A phenylalanine on a helix of the target, a bacteriocin immunity protein from Lactobacillus, formed the centre of the site, where all three complementarity-determining regions (CDRs) of the starting nanobody met. The structures and binding outcomes described here were computed, and no measurement of affinity supported them.

Target sequence: METSSSEKLRQDIFNYLLRNENRDFEKDYQAIINTILIAVNAEDLYSMTNREVHYARLVFNKIMETRALVDGGKDE

Starting nanobody: QVQLVESGGGLVQAGDSLRLSCAASGRYFSIFAMGWFRQAPGKERERVASIFVEGDFIDYADSVKGRFTISRDNAKRTLYLQMNTLKPEDTAVYYCAALSYSDRFYWGQGTQVTVSS

A model of the two together, with the target as the first chain:
């Protein structure tokens, strides 16, 4: 079965949170999903067009980048 | 929309094994990932093991890696957790969880595992 672009994004979010364990997985997952949906003004991930998924991925990338900066690891 | 029922918990001694089962009913085709979580009294619920319903991805918490094995039987809509070399610190209520493609979590009622020394 081919993995759609939205499914790949969902998997990447899931796997990101696994690598950052020691949190409330459910709450963090829901928070990231809701932030993306608000930012791209979409109702859910599965119904997004490929264009919407592209912008959703940009939002997710910014979430990851920002968390890395907050953790004090990088000056950029 | 999805119901989860755990079974297989009990009282065992340190070093023993147990196998937990989680029967899923309802819209199983809508489930993206499943996993086991546990919660000891007075502690936060922690992830134990996770599996994608499709594909081969499996992940374990460090505290159980090498001792616990998660598996699934999609034909029976059942998730398993084989727990070997049990320790008193594994004592907890174990919960089956499912995550849907609509990004909703479903939880079972839990099954008690008690490991005495």
């Amino acid at each position: 079965m081919e993995t759609s672009s939205s499914e790949k994004l969902r998997q990447d979010i899931f796997n990101y949170l696994l690598r950052n364990e020691n949190r409330d997985f459910e709450k963090d997952y829901q928070a990231i999903i809701n932030t993306i949906l608000i930012a791209v003004n979409a109702e859910d991930l599965y119904s997004m067009t490929n264009r919407e998924v592209h912008y959703a991925r940009l939002v997710f990338n910014k979430i990851m980048e920002t968390r890395a900066l907050v953790d004090g690891g990088k000056d950029e | 929309q999805v119901q989860l029922v755990e079974s297989g918990g009990g009282l065992v001694q340190a070093g023993d094994s147990l196998r937990l089962s989680c029967a899923a009913s309802g819209r199983y085709f809508s489930i993206f990932a499943m996993g086991w979580f546990r919660q000891a009294p007075g502690k936060e619920r922690e992830r134990v093991a996770s599996i994608f319903v499709e594909g081969d991805f499996i992940d374990y918490a460090d505290s159980v890696k090498g001792r616990f094995t998660i598996s699934r039987d999609n034909a029976k809509r059942t998730l398993y957790l084989q727990m070997n070399t049990l320790k008193p610190e594994d004592t907890a209520v174990y919960y089956c969880a499912a995550l849907s493609y609509s990004d909703r979590f479903y939880w079972g009622q839990g099954t008690q595992v008690t490991v005495s020394s």

Residues were numbered sequentially along each chain, not by an antibody convention. The central residue, target Phe14, was surrounded by binder Phe32, Ala33, Ser50, Phe52 and Leu99. Nearby, target Leu18 met binder Arg47, Phe57 and Asp59, while CDR3 reached from target Glu7 and Arg10 to the helical stretch between Phe25 and Ile33. All mutations were made in the binder, each on the best design so far, termed the current lead.

## Design 1: Phe52Gln

The Phe52Gln mutation was predicted to leave the nanobody better able to bind the target. In CDR2, the phenylalanine had rested against target Gln11 and Phe14. Glutamine gave up Gln11, stayed against Phe14 and formed a hydrogen bond to target Asn15, which lost its contact with binder Phe57. An amide probably suited this polar border of the site better than a ring. The variant became the current lead.

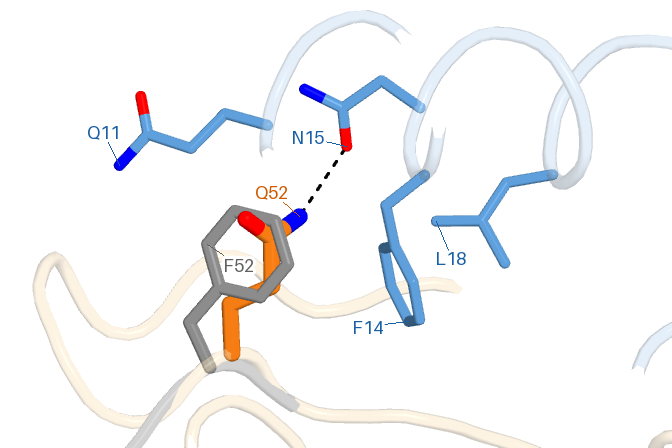
Phe52Gln, with the old side chain in gray, the new one in orange, and target Gln11, Phe14, Asn15 and Leu18 in blue. These views use one predicted model apiece and draw its polar contacts as dashes; the text follows the consensus of the predictions, so the two can differ.

## Design 2: Gln52Glu

In the model, Gln52Glu rendered the binder far less sticky toward the target. Glutamine had touched target Phe14 and bonded to Asn15, whereas the variant could not be placed reliably. Glutamate has nearly the same shape, so the likely causes were its charge beside an aromatic ring and its inability to donate a hydrogen bond. Gln52 was kept.

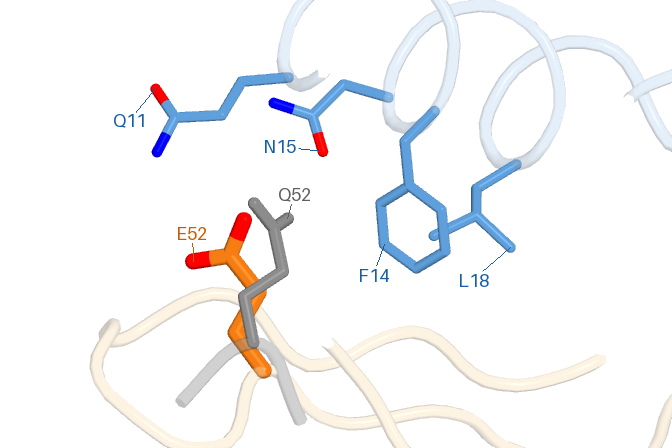
Gln52Glu beside target Gln11, Phe14, Asn15 and Leu18.

## Design 3: Asp103Trp

Carrying Asp103Trp, the nanobody was expected to be a much weaker binder than the current lead. This CDR3 aspartate had formed a salt bridge with target Arg10, a hydrogen bond to Tyr29 and a backbone hydrogen bond with Gln30, while lying against Tyr29 and Ile33. No dependable complex emerged with tryptophan, which removed the charge and added considerable bulk. The mutation was discarded.

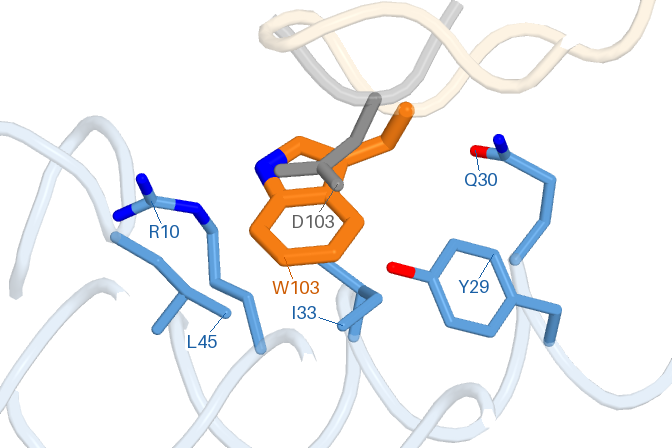
Asp103Trp among target Arg10, Tyr29, Gln30, Ile33 and Leu45.

## Design 4: Phe32Tyr

The Phe32Tyr variant was computed to be less able to bind the target. In CDR1, Phe32 had lain against target Arg10, Gln11 and Phe14. Tyrosine retained Gln11 and Phe14 but lost Arg10, and binder Asp103 no longer touched target Ile33. Accommodating the hydroxyl may have shifted the ring and the neighbouring CDR3. The current lead was unchanged.

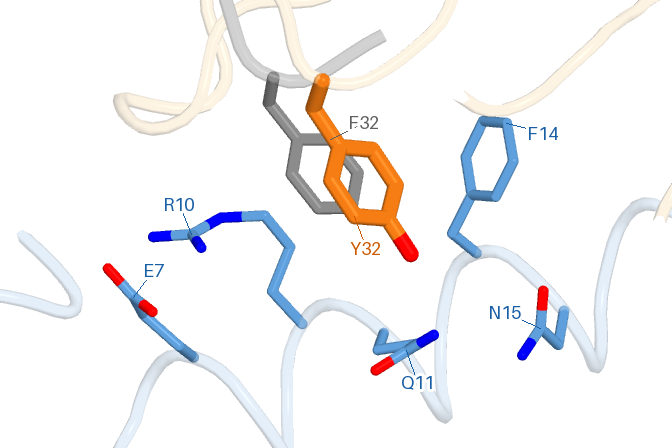
Phe32Tyr with target Glu7, Arg10, Gln11, Phe14 and Asn15.

## Design 5: Phe105Val

Phe105Val made the modelled binder much less adherent to the target. The CDR3 ring had nestled against target Phe25, Glu26, Tyr29 and Gln30, spanning adjacent helical turns. With valine, the binding arrangement became uncertain. Although hydrophobic, this short, branched side chain presumably could not cover the same aromatic surface, and Phe105 was retained.

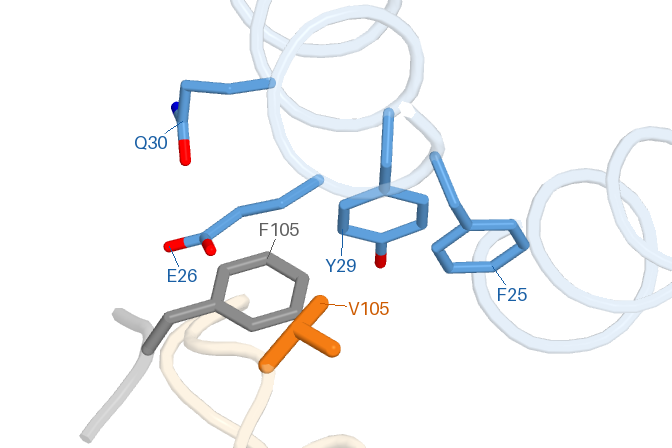
Phe105Val facing target Phe25, Glu26, Tyr29 and Gln30.

## Design 6: Leu99Pro

With Leu99Pro, predicted binding was far weaker than that of the current lead. Leu99, near the start of CDR3, had bridged target Phe14 and Tyr29, and the variant yielded no trustworthy placement. Proline has less reach, lacks a backbone NH and restricts the chain, so it may have both broken this hydrophobic bridge and distorted the loop. It was not carried forward.

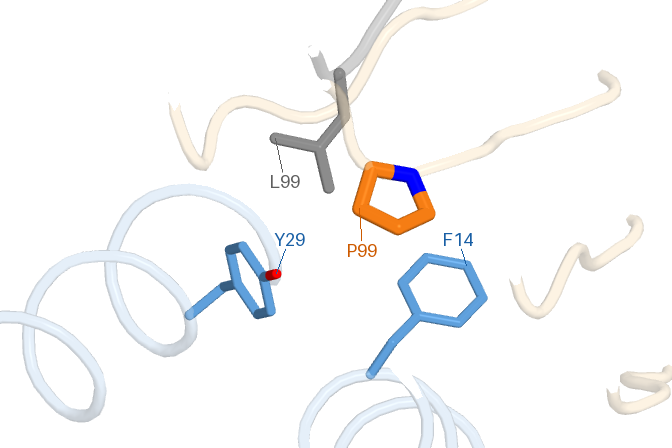
Leu99Pro with target Phe14 and Tyr29.

## Design 7: Ser50Asp

The Ser50Asp mutation was predicted to leave the nanobody much less able to bind. In the current lead, this CDR2 serine only grazed target Phe14 and Leu18, yet aspartate left the complex poorly defined. The cost probably came from burying a carboxylate beside hydrophobic side chains, more than from losing any interaction of the serine. Ser50 stayed.

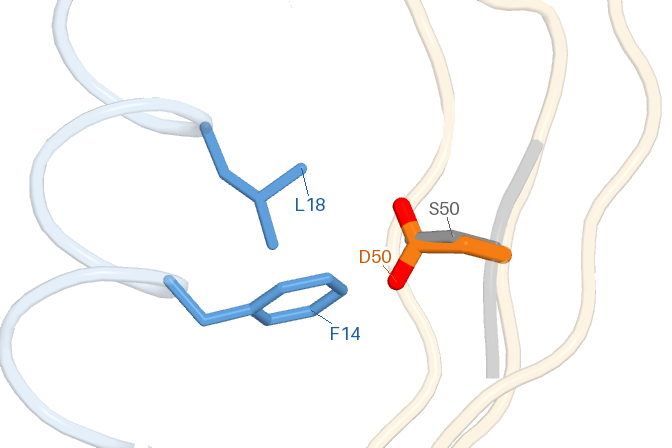
Ser50Asp next to target Phe14 and Leu18.

## Design 8: Phe105Gln

By computation, Phe105Gln rendered the binder far less sticky toward the target. The ring's contacts with target Phe25, Glu26, Tyr29 and Gln30 gave way to an unreliable arrangement. Glutamine reaches further than valine but is flexible and polar, and the two results together suggested a need for a broad, nonpolar face. The variant was set aside.

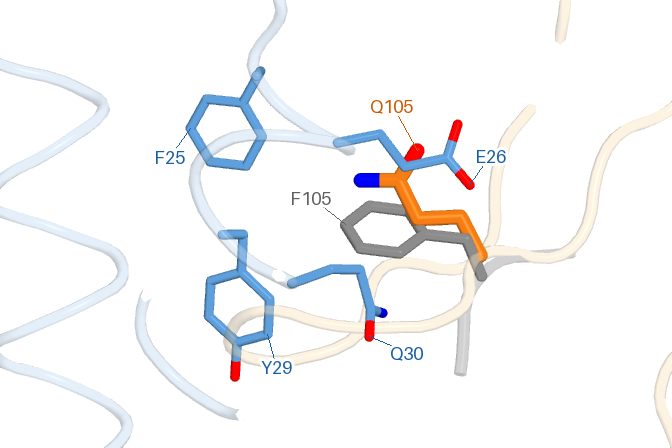
Phe105Gln superimposed on the earlier design's pose, with target Phe25, Glu26, Tyr29 and Gln30.

## Design 9: Asp103Ser

Bearing Asp103Ser, the nanobody was expected to bind much more weakly than the current lead, which was retained. No well-defined complex was obtained. Serine is small and can form hydrogen bonds, but it could not reproduce the aspartate's salt bridge to target Arg10. Excess bulk was therefore unlikely to be the whole explanation for the earlier tryptophan result.

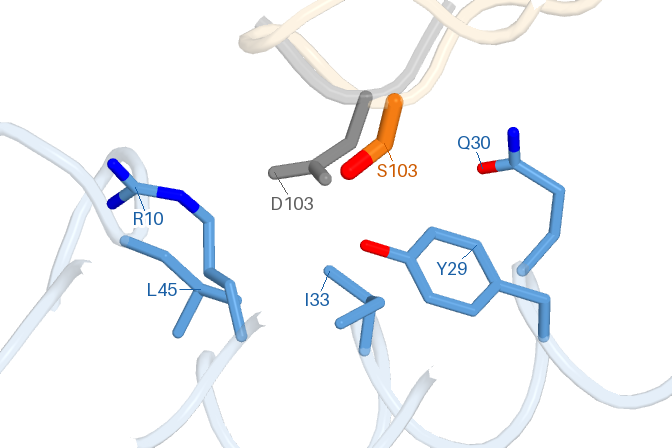
Asp103Ser among target Arg10, Tyr29, Gln30, Ile33 and Leu45.

## Design 10: Asp103Phe

The Asp103Phe variant was predicted to be far less able to bind the target. A phenyl ring might in principle have rested on target Tyr29 and Ile33, as aspartate had, but the binder found no convincing position. All three replacements had removed the carboxylate, which pointed to its pairing with target Arg10 and Tyr29 as the important feature. Asp103 was preserved.

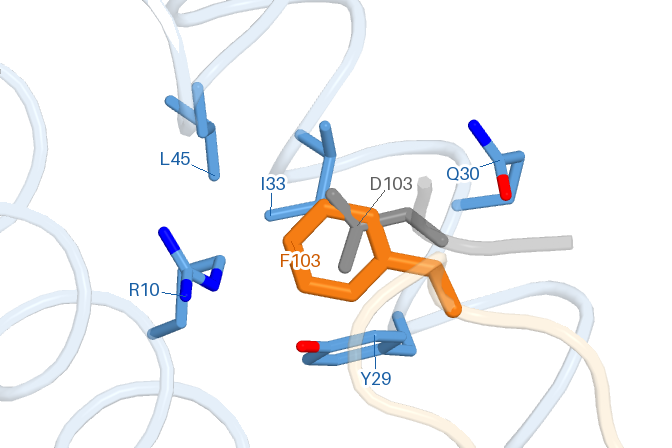
Asp103Phe with target Arg10, Tyr29, Gln30, Ile33 and Leu45.

## Design 11: Ser102Asp

In the model, Ser102Asp made the binder stickier toward the target. Neither residue at this CDR3 position touched the target consistently, although framework Arg47 of the binder gained a contact with target Phe25. An effect on loop conformation was possible, but the local contacts did not explain the gain. This design, which also carried Gln52, became the current lead.

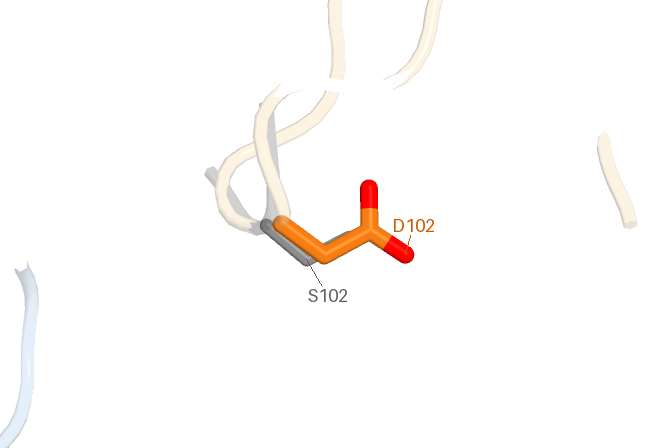
Ser102Asp, with no target residue near enough to be drawn.

## Design 12: Gly55Asn

Carrying Gly55Asn, the nanobody was computed to be a stronger binder than the current lead. The CDR2 glycine had made no lasting contact, whereas asparagine just brushed target Gln11. So light a touch was an incomplete explanation, and reduced loop flexibility may also have contributed. Asn55 was carried forward alongside Gln52 and Asp102.

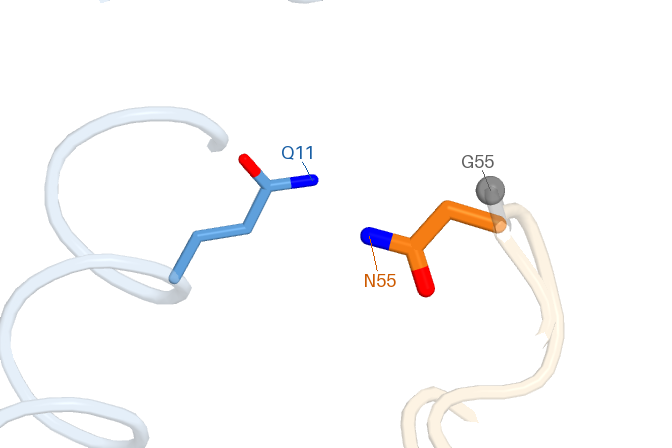
Gly55Asn near target Gln11.

## Design 13: Phe105Tyr

The Phe105Tyr mutation was expected to leave the nanobody much less able to bind. Tyrosine remained against target Glu26 but lost Phe25, Tyr29 and Gln30. Binder Trp107 also lost its hydrogen bond to target Glu26, and binder Glu44 came close to the similarly charged target Asp24. The site apparently could not accept the hydroxyl without rearranging, so aromatic character alone seemed insufficient. Phenylalanine was kept.

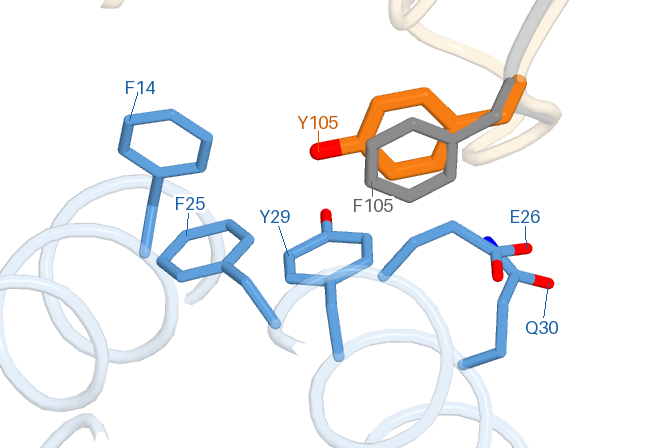
Phe105Tyr facing target Phe14, Phe25, Glu26, Tyr29 and Gln30.

## Design 14: Phe29Asp

As modelled, Phe29Asp rendered the binder neither appreciably more nor less sticky. This CDR1 position had no persistent contact with the target before or after mutation, which probably explained why so drastic a chemical change was tolerated. The current lead stood.

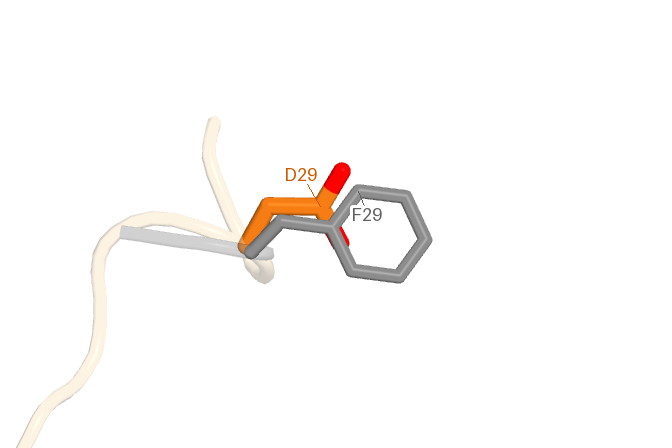
Phe29Asp, with no target residue close enough to appear.

## Design 15: Phe32Tyr

With Phe32Tyr, now in a background containing Asn55 and Asp102, predicted binding was about the same as that of the current lead. Tyrosine this time held target Arg10 and Phe14 and gave up Gln11. Keeping the Arg10 contact may have spared it the penalty seen in design 4, suggesting that a mutation's effect could depend on the surrounding sequence. It was not adopted.

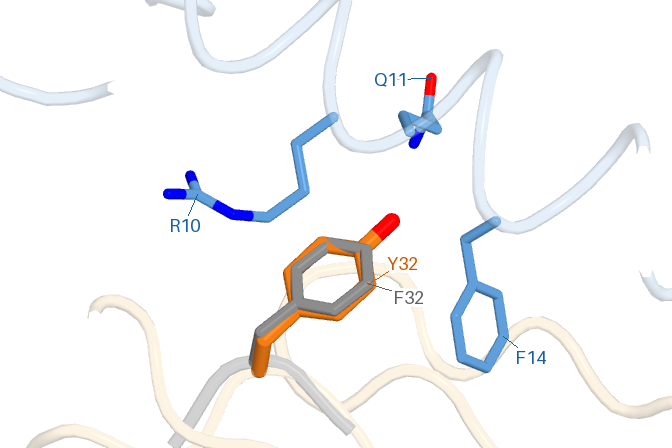
Phe32Tyr beside target Arg10, Gln11 and Phe14.

## Design 16: Ser100Leu

The Ser100Leu variant was predicted to be better able to bind the target. Neither serine nor leucine at this CDR3 position engaged the target steadily. However, the adjacent binder Tyr101 gained a contact with target Glu2 and a hydrogen bond to Glu7, while binder Phe105 lost touch with target Gln30. Leucine may thus have acted indirectly, by adjusting how the loop lay. The mutation was retained.

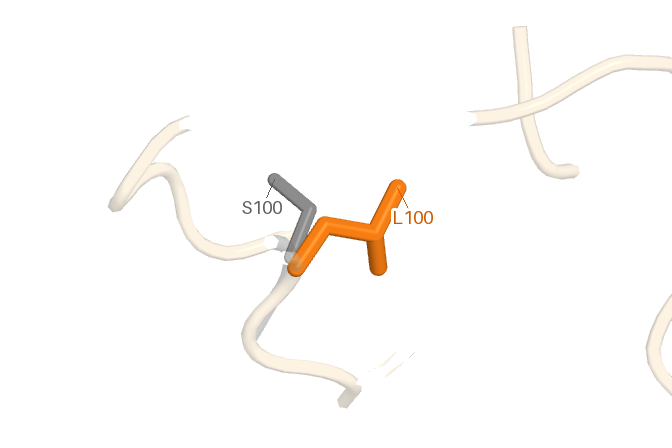
Ser100Leu, with no target residue within drawing range.

## The final design and the preferences of the site

The best design overall was Phe52Gln/Gly55Asn/Ser100Leu/Ser102Asp, which was predicted to bind far better than the starting nanobody.

Final sequence: QVQLVESGGGLVQAGDSLRLSCAASGRYFSIFAMGWFRQAPGKERERVASIQVENDFIDYADSVKGRFTISRDNAKRTLYLQMNTLKPEDTAVYYCAALLYDDRFYWGQGTQVTVSS

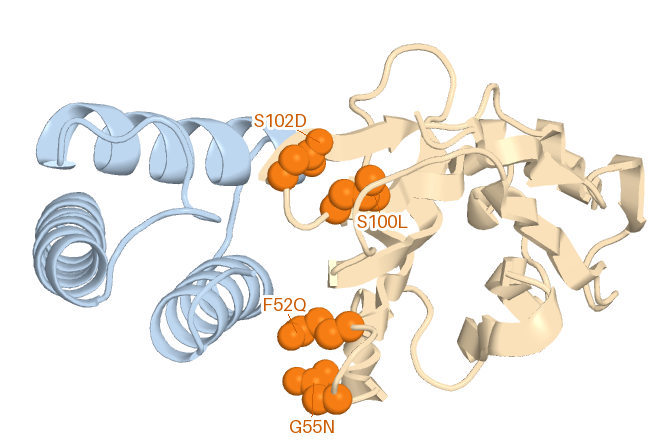
The whole final complex, with the target in pale blue, the binder in pale orange and the side chains that differ from the start as orange spheres.

Its interface was modelled with confidence and preserved the original core. In the binder's framework, Phe37 and Arg47 lay against target Phe25, while Arg45 formed a salt bridge and Trp107 a hydrogen bond with target Glu26.

The predictions favored a binder that covered target Phe14, Phe25 and Tyr29 with nonpolar side chains and met the polar residues around them with matching partners. In CDR3, this meant leucine at 99 to bridge the aromatic rings, aspartate at 103 to pair with target Arg10 and Tyr29, and an unsubstituted phenyl ring at 105. Around target Phe14, it meant a small, neutral serine at 50, a neutral amide at 52 within reach of target Asn15, and phenylalanine at 32, where tyrosine was at best equivalent. Asn55, Leu100 and Asp102 were favored at the margins despite little or no direct contact. The changes to avoid, on these predictions, were negative charge at 50 or 52, proline at 99, loss of the carboxylate at 103, and a smaller or more polar residue at 105.